# Designing a minibinder for a Haloarchaeobius Tat signal sequence

The target is the Tat (twin-arginine translocation) pathway signal sequence protein from Haloarchaeobius, possibly just one domain of it.

Target sequence: MPQDSSTTRRSVLAGGAAALAGLAGCLGGNQVQKSEPNQDGEGTLGELRWILEETHGMSVTSMTYSDEVVTLEYESQASDRAESRDEIGQVISSYGLIIDSGGPSTRLEAAIADRFESQAEEYHVEATWVDQWRSGEMSDALVAQRVFNTRRFPESATE

Starting binder: NSSAEERRRWQSLVRRLRRVIPTADEATQRELYRLITTTMWRALQSPDFGEGGATDELRRFLAR

A model of the two together, with the target as the first chain:
């Protein structure tokens, strides 16, 4: 069941436990650490997490990187399908920005938690779709349409 | 094709913005990322990139 959300976390940044809770202490392996923008201009996955959490206010519960795939889990704040599509758009555009800036990933796989009953459960984004948009080769296909076509819905939500 | 031209202008603008973002305070960083990703989202959904004025909003922010 859903946890109460946000304001009562063990990882409250009063401080000292952040080093243990943020990464190494949990040893989740490939957890992506949030990082502030850097002057290089090169996109990083830490910047991706920063944008999702700080700019868009998303509740990211896990972001890992392995074999060129970002695996993202977040708690949804959507109450209907239009809002869920907006959340997906925030992920697409943030990932697209990072890939367009030289980020290292070829694919992002997303899982949505705290869903309303008919909400999509999963979707994915291929970096090549962003590359095609950047190069001008997307005349017949839109990146968003491709991502939405990868959505997987619970059986009770499909007609 | 005006959509392709707008995409190129947008990409050039974003590249310049990313050089400024690290020197801005956190509130400004959030606002710039919000504007960039919102504009990118519109572009990724529509063949008429730029028609809705999203690039203009970003340009106005930069003119401050």
């Amino acid at each position: 069941m859903p946890q109460d959300s946000s304001t009562t976390r063990r990882s409250v940044l009063a401080g000292g436990a952040a080093a243990l809770a943020g990464l190494a202490g949990c040893l989740g392996g490939n957890q992506v650490q949030k990082s502030e923008p850097n002057q290089d201009g090169e996109g990083t996955l830490g910047e991706l997490r920063w944008i999702l959490e700080e700019t868009h206010g998303m509740s990211v519960t896990s972001m890992t990187y392995s074999d060129e795939v970002v695996t993202l889990e977040y708690e949804s704040q959507a109450s209907d399908r239009a809002e869920s599509r907006d959340e997906i758009g925030q992920v697409i555009s943030s990932y697209g920005l990072i890939i367009d800036s030289g980020g290292p990933s070829t694919r992002l796989e997303a899982a949505i938690a705290d869903r309303f009953e008919s909400q999509a459960e999963e979707y994915h984004v291929e970096a090549t779709w962003v590359d095609q948009w950047r190069s001008g080769e997307m005349s017949d296909a839109l990146v968003a349409q491709r991502v939405f076509n990868t959505r997987r819905f619970p059986e009770s939500a499909t007609e | 094709n005006s959509s392709a031209e707008e995409r190129r202008r947008w990409q050039s603008l974003v590249r310049r913005l990313r050089r400024v973002i690290p020197t801005a305070d956190e509130a400004t960083q959030r606002e710039l990322y919000r504007l960039i990703t919102t504009t990118m989202w519109r572009a990724l959904q529509s063949p008429d990139f730029g028609e809705g004025g999203a690039t203009d909003e970003l340009r106005r922010f930069l003119a401050r």

Every structure here is computed, and every effect on binding is a model's judgment of the predicted interface rather than a measurement.

## Mutant 1

Problem: The binder receives R to T at position 34 and F to Y at position 49. R34 grazes target T55, while F49, in a loop, has no lasting contact. What happens?

Solution: The pair is predicted to improve binding and becomes the current lead. Neither position gains a contact, although binder Q11 now hydrogen bonds to target D100. The benefit may be indirect, and neither replacement can take sole credit.

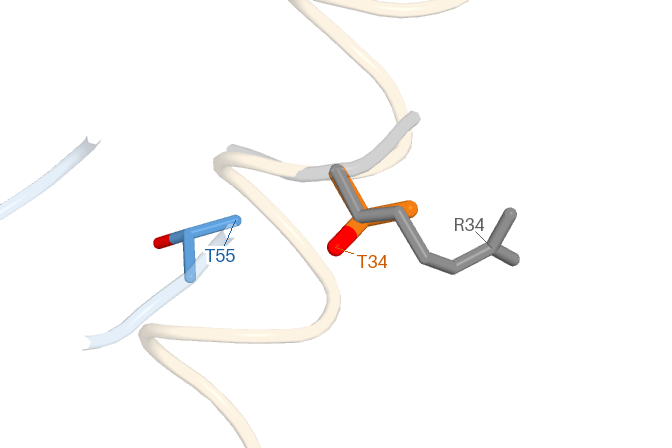
R to T at position 34 beside target T55, with the old side chain gray, the new one orange and target residues blue. Dashes in these pictures mark polar contacts in a single prediction; the text goes by what most predictions agree on, which may be fewer bonds.

## Mutant 2

Problem: Consider W to F at position 10, E to K at position 26 and M to F at position 40. W10 rests on target W133, E26 has no regular partner, and M40 lies against target S93, G96, L97 and W133. Stronger or weaker?

Solution: A weaker binder is expected, so the current lead stays. Both phenylalanines keep their predecessors' partners, and K26 forms a salt bridge with target E36. The rings may fit less well around target W133, but the contacts do not settle the cause.

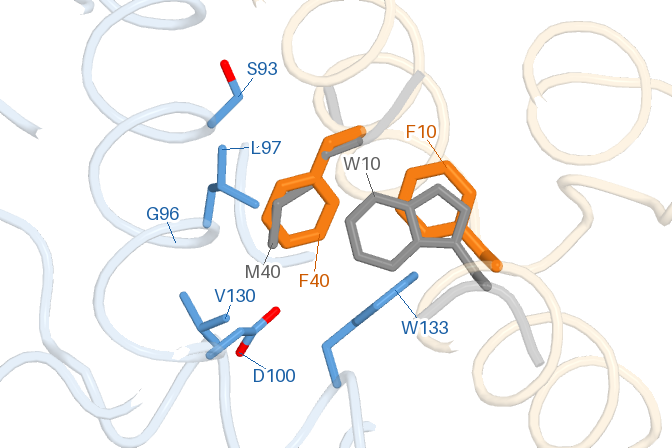
M to F at position 40 and W to F at position 10, with target S93, G96, L97 and W133.

## Mutant 3

Problem: Binder E26 lacks a steady partner, and T34 only brushes target T55. What follows from E to R at position 26 and T to R at position 34?

Solution: Predicted binding is about the same, and neither replacement is kept. R26 pairs with target E36 and leans on target W50, while R34 hydrogen bonds to the backbone of target T55. Binder R30 loses its hydrogen bond to the backbone of target E54, perhaps offsetting these gains.

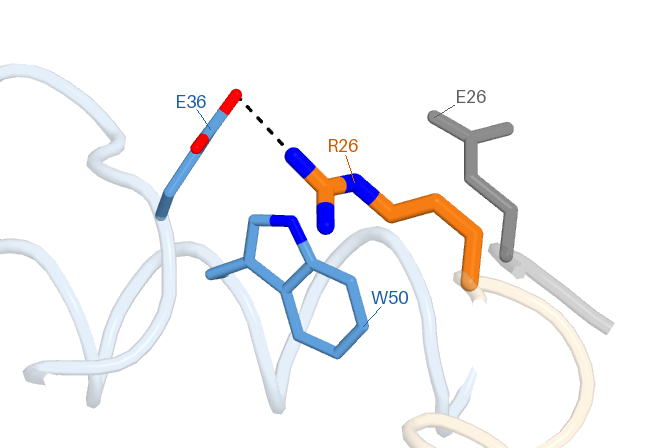
E to R at position 26, with target E36 and W50.

## Mutant 4

Problem: Now S to P at position 2 accompanies T to R at position 34. S2, in a loop, does not engage the target, and T34 skims target T55. Does the pair matter?

Solution: It is predicted to impair binding and is dropped. R34 again bonds to the backbone of target T55, and binder R30 again releases that of target E54. Binder R7 also leaves target R134, so proline may disturb the start of helix 1.

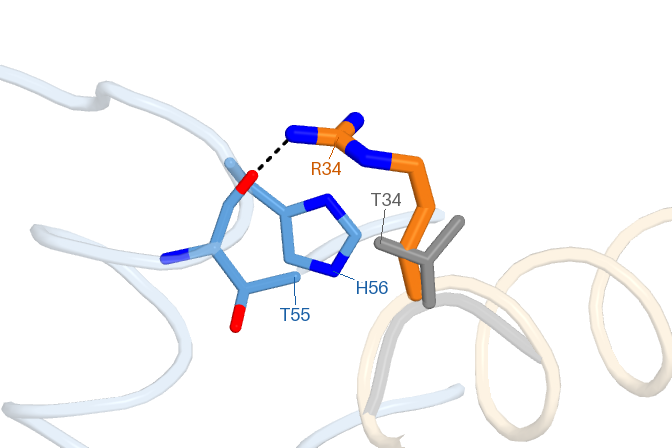
T to R at position 34, with target T55 and H56.

## Mutant 5

Problem: Binder R7 contacts target W133 and R134 and forms a salt bridge with target D140, while binder R30 pairs with target E54. What do R to E at position 7 and R to K at position 30 do?

Solution: By the model, this mutant is far less likely to bind, and it is discarded. K30 preserves the salt bridge, but E7 puts a negative charge beside target D140. Repulsion is a likely culprit, though binder W41 and L44 also lose nonpolar contacts.

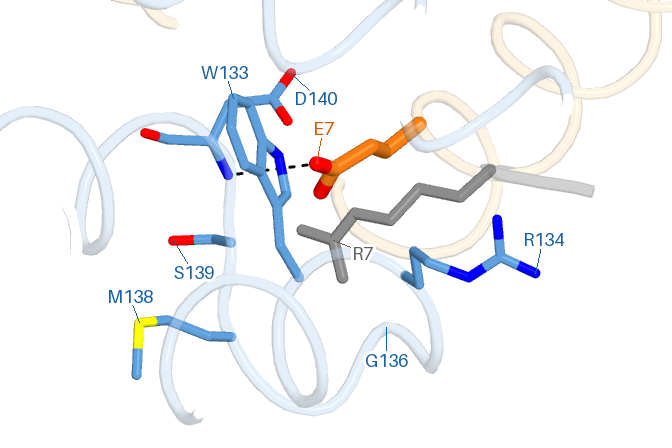
R to E at position 7, with target W133, R134 and D140.

## Mutant 6

Problem: Take I to S at position 36, L to P at position 44 and E to R at position 51. I36 meets target L97, L44 sits against target W133 and V143, and E51 has no stable contact. How does the binder respond?

Solution: Predicted binding falls sharply, and the current lead stands. S36 still reaches target L97, but P44 and R51 hold nothing, and the binder shifts on the target. Proline probably both removes a hydrophobic anchor and distorts helix 2, since it cannot donate a backbone hydrogen bond.

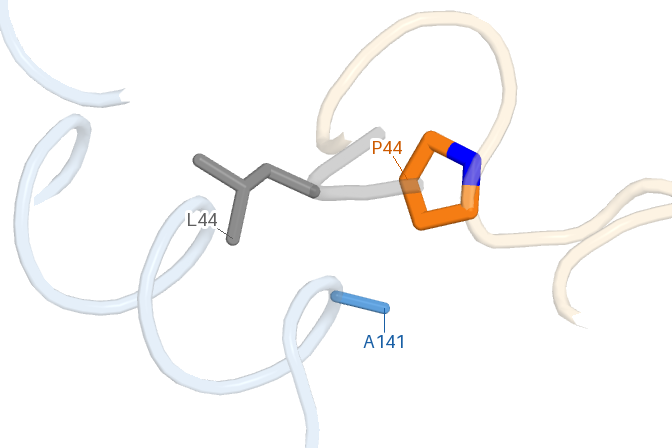
L to P at position 44 near target A141, with the old binder overlaid on the new pose.

## Mutant 7

Problem: Binder A4 lightly touches target R134 and S135, as binder Q45 does target D140, A141 and A144. What comes of A to I at position 4 and Q to L at position 45?

Solution: The mutant is expected to be a weaker binder and is set aside. I4 only grazes target S135 and G136, and L45 target L142 and A144. The added hydrophobic surface seemingly finds nowhere to bury itself.

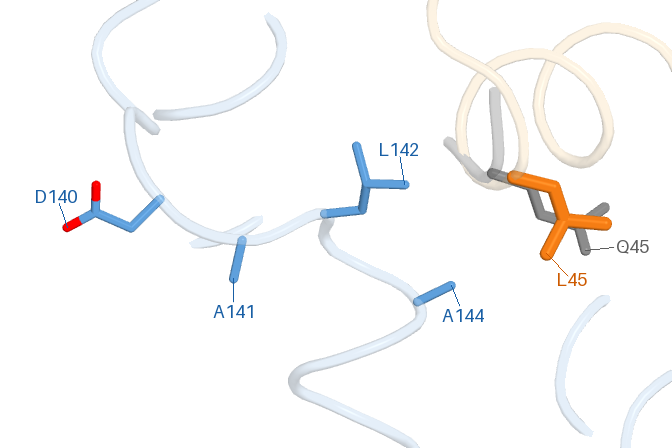
Q to L at position 45, with target D140, A141, L142 and A144.

## Mutant 8

Problem: Binder W41 nestles against target G89, I92, A144 and F148, whereas binder E51 is unengaged. How do W to K at position 41 and E to Q at position 51 fare?

Solution: They are predicted to impair binding and are not kept. K41 gains a salt bridge with target D86 but abandons target I92, A144 and F148, while Q51 just brushes target D140. An ion pair apparently cannot replace a broad ring on this nonpolar patch.

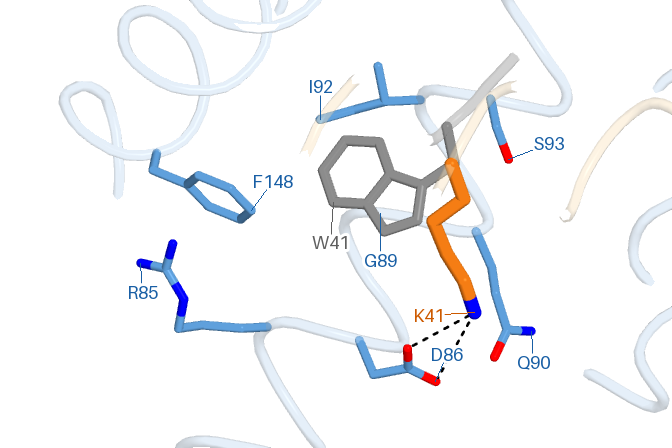
W to K at position 41, with target D86, G89, I92 and F148.

## Mutant 9

Problem: Next come W to Q at position 10, Q to H at position 11 and Q to W at position 29. W10 contacts target W133, Q11 target D100 and R134, and Q29 target P37. What would you expect?

Solution: Binding is much less likely, by the model, and the mutant is rejected. The binder cannot be placed reliably, so there are no new contacts to interpret and no single replacement to blame.

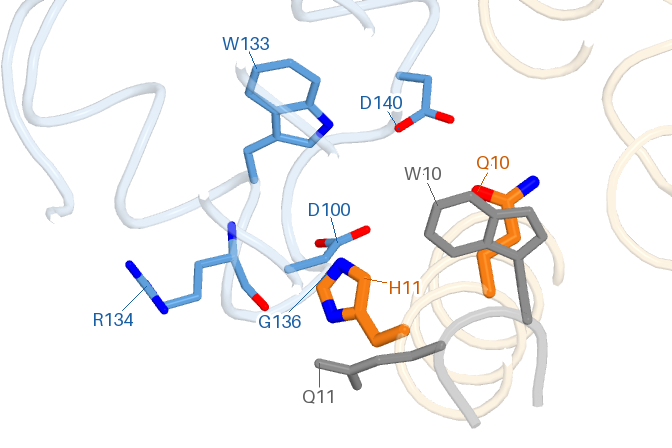
Q to H at position 11 and W to Q at position 10, with target D100, W133 and R134.

## Mutant 10

Problem: Binder A43, in helix 2, makes only glancing contact with target W133, D140 and A141. What does A to G at position 43 do?

Solution: A far weaker binder is expected, leaving the current lead in place. G43 still skims target W133, and the small contact changes do not explain so large a loss. Glycine's flexibility may destabilize the helical stretch carrying binder M40, W41 and L44.

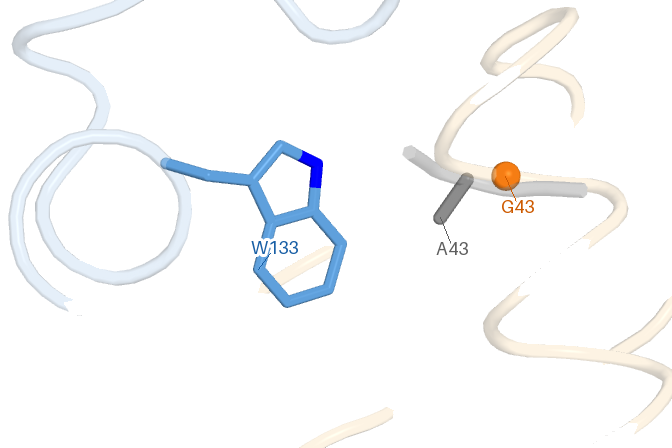
A to G at position 43, with target W133.

## Mutant 11

Problem: Combine E to R at position 26, T to R at position 34 and P to G at position 47. E26 is unpartnered, T34 grazes target T55, and P47, in a loop, rests on target A141. Which way does the prediction go?

Solution: The combination is predicted to improve binding and becomes the current lead. R26 engages target E36 and W50, R34 and G47 touch the target only lightly, and binder Y49 now hydrogen bonds to target D140. Only G47 distinguishes this from the neutral mutant 3, so it makes the difference in this setting, perhaps by freeing the loop to position Y49.

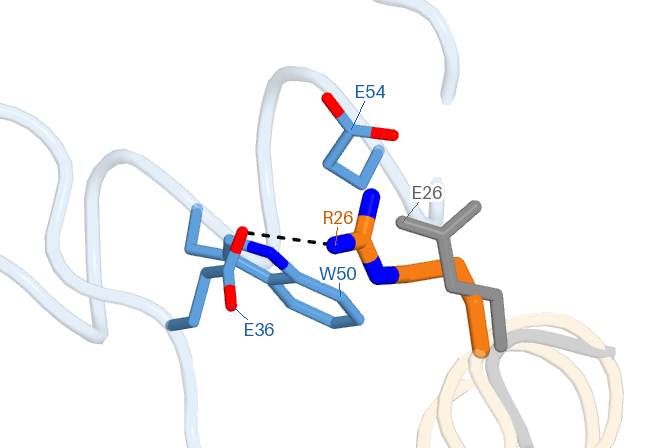
E to R at position 26, with target E36, W50 and E54.

## Mutant 12

Problem: Binder R7 lies along target W133 and hydrogen bonds to its backbone. What is the effect of R to Y at position 7?

Solution: The model finds binding less likely, so R7 stays. Y7 only brushes target D100, W133 and D140, and the hydrogen bond is gone. A rigid ring presumably cannot match arginine's flexible reach and positive tip.

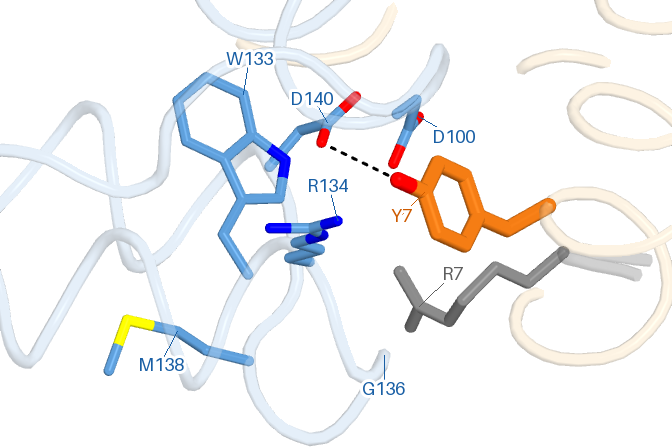
R to Y at position 7, with target D100, W133 and D140.

## Mutant 13

Problem: Binder Q11 hydrogen bonds to target D100, and binder L44 presses against target W133 and V143. What about Q to N at position 11 with L to Q at position 44?

Solution: The pair is predicted to impair binding severely and is dropped. The shorter N11 loses hold of the target, and Q44 moves to target D140. Binder M40 and W41 also lose contacts, suggesting that a polar residue at position 44 loosens the hydrophobic cluster.

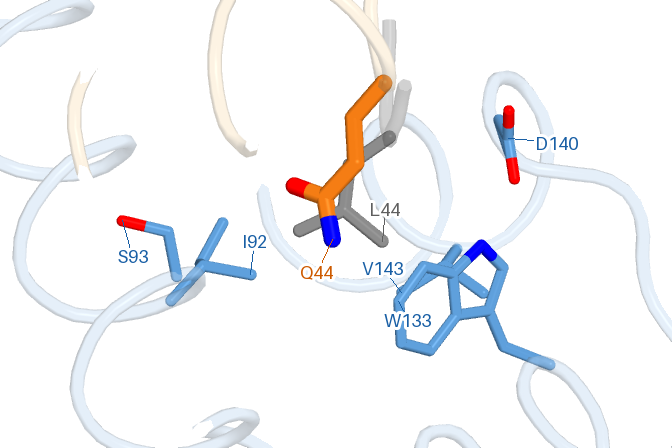
L to Q at position 44, with target W133, D140 and V143.

## Mutant 14

Problem: Binder A24 sits in a loop without a target partner, while binder R30 forms a salt bridge with target E54. Where do A to G at position 24 and R to F at position 30 take the design?

Solution: This mutant is expected to bind more weakly and goes no further. F30 trades the salt bridge for contact with target T55, and binder R26 parts from target E36. Lost charge pairing is a plausible cause, though the glycine may contribute.

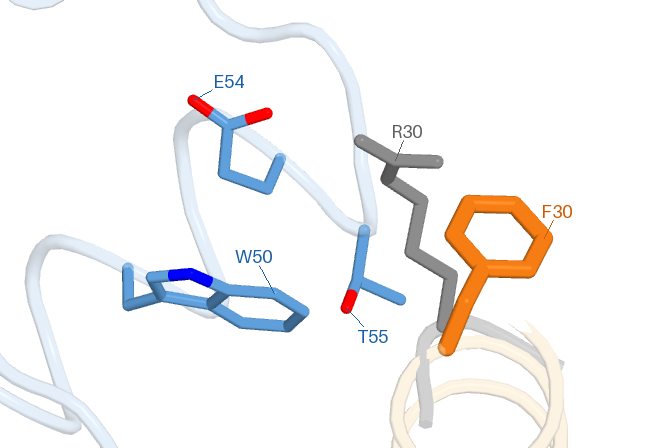
R to F at position 30, with target W50, E54 and T55.

## Mutant 15

Problem: Binder R26 pairs with target E36 and leans on target W50. How does R to K at position 26 compare?

Solution: Predicted binding is essentially unchanged, and the current lead keeps R26. K26 retains the salt bridge without touching target W50, which suggests that this ring contact adds little.

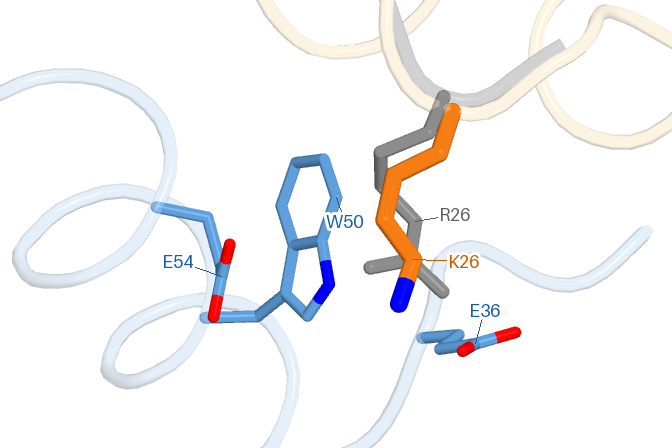
R to K at position 26, with target E36, W50 and E54.

## Mutant 16

Problem: Binder Q11, in helix 1, touches target D100 and hydrogen bonds to it. What does Q to L at position 11 bring?

Solution: A stronger binder is expected, and it becomes the current lead. L11 settles against target W133 and R134, while binder R15 forms a salt bridge with target D100, despite nearing the positive target R134. Leucine likely supplies nonpolar contact that asparagine did not, with R15 taking over the polar role.

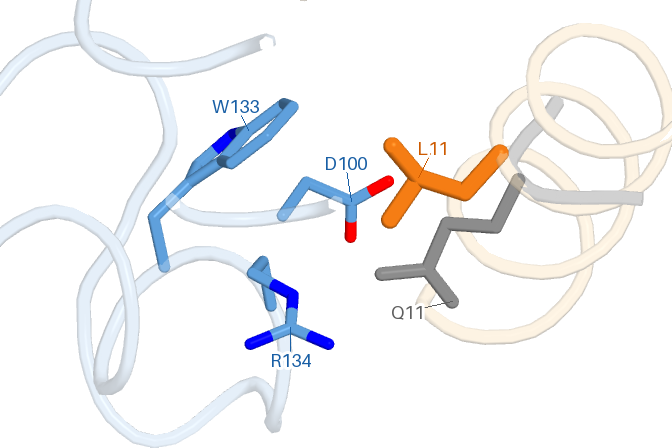
Q to L at position 11, with target D100, W133 and R134.

## Mutant 17

Problem: Try R to H at position 15, L to A at position 44 and Q to K at position 45. R15 pairs with target D100, L44 contacts target W133 and V143, and Q45 skims target D140 and A141. What is the net effect?

Solution: By the model, binding is far less likely, and nothing is carried forward. H15 hydrogen bonds to target D100 and K45 pairs with target D86, but A44 reaches only target D140. Every mutant lacking L44 fares much worse, implicating that anchor, although none changes it alone.

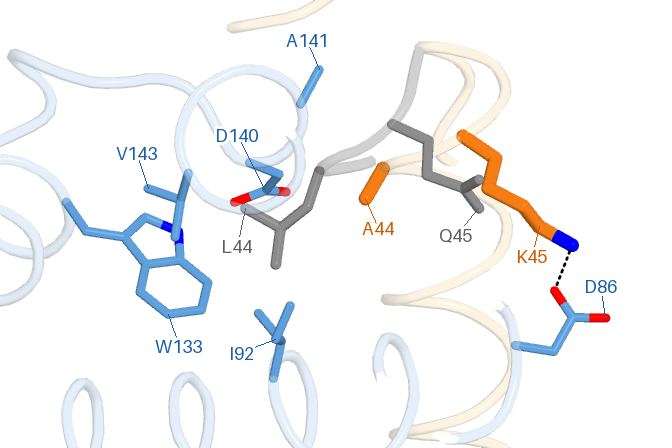
L to A at position 44 and Q to K at position 45, with target D86, W133, D140 and V143.

## Mutant 18

Problem: Binder I21, in helix 1, rests against target P37. What results from I to V at position 21?

Solution: The replacement is predicted to impair binding, so I21 remains. V21 still meets target P37, while the distant binder R7 loses contact with target R134. The smaller side chain may cover the proline less fully, but the contacts give no clear explanation.

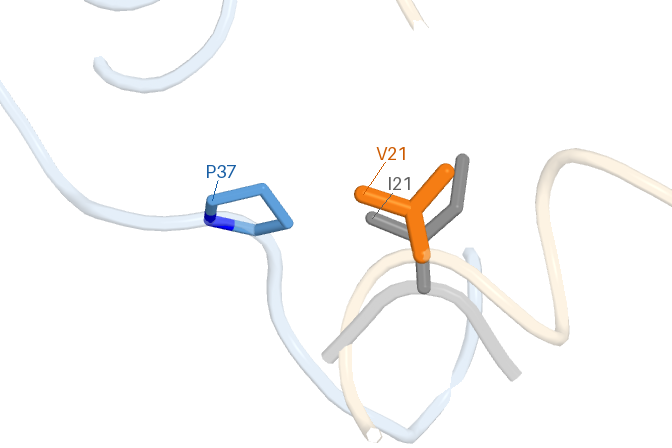
I to V at position 21, with target P37.

## What the target wants

The best design is mutant 16, expected to be a far stronger binder than the start, with a confidently modelled interface. It carries Q to L at position 11, E to R at position 26, P to G at position 47 and F to Y at position 49. Position 34 is back to R.

Final binder: NSSAEERRRWLSLVRRLRRVIPTADRATQRELYRLITTTMWRALQSGDYGEGGATDELRRFLAR

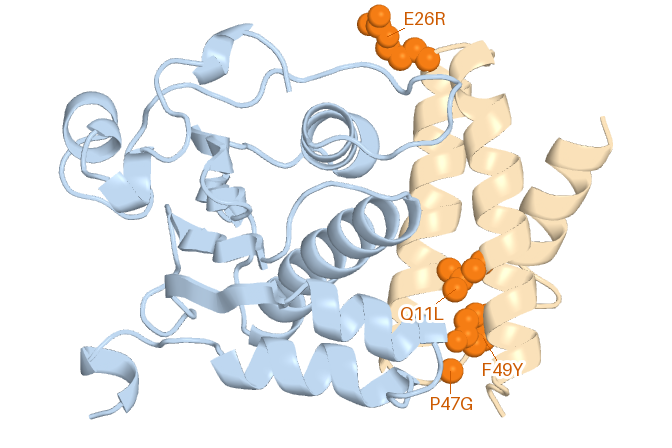
The final complex, with the target pale blue, the binder pale orange and side chains that differ from the start as orange spheres.

The predictions favor a hydrophobic face on binder helix 2: M40 and L44 against target W133, W41 on target I92 and F148, and I36 and the untested Y33 on target L97. From helix 1, they favor L11 beside target W133 and I21 on target P37.

Around this core, they favor positive side chains facing target acids: binder R7 with target D140, R15 with target D100, the untested R18 with target E47, and R30 with target E54. Either R or K serves at position 26, facing target E36. In the loop after helix 2, they favor G47, which may let binder Y49 reach target D140.

They disfavor glycine at helical position 43, tyrosine at 7 and valine at 21. With less certainty, because the replacements come in groups, they also disfavor an acid at 7, phenylalanine at 30, lysine at 41 and the loss of leucine at 44.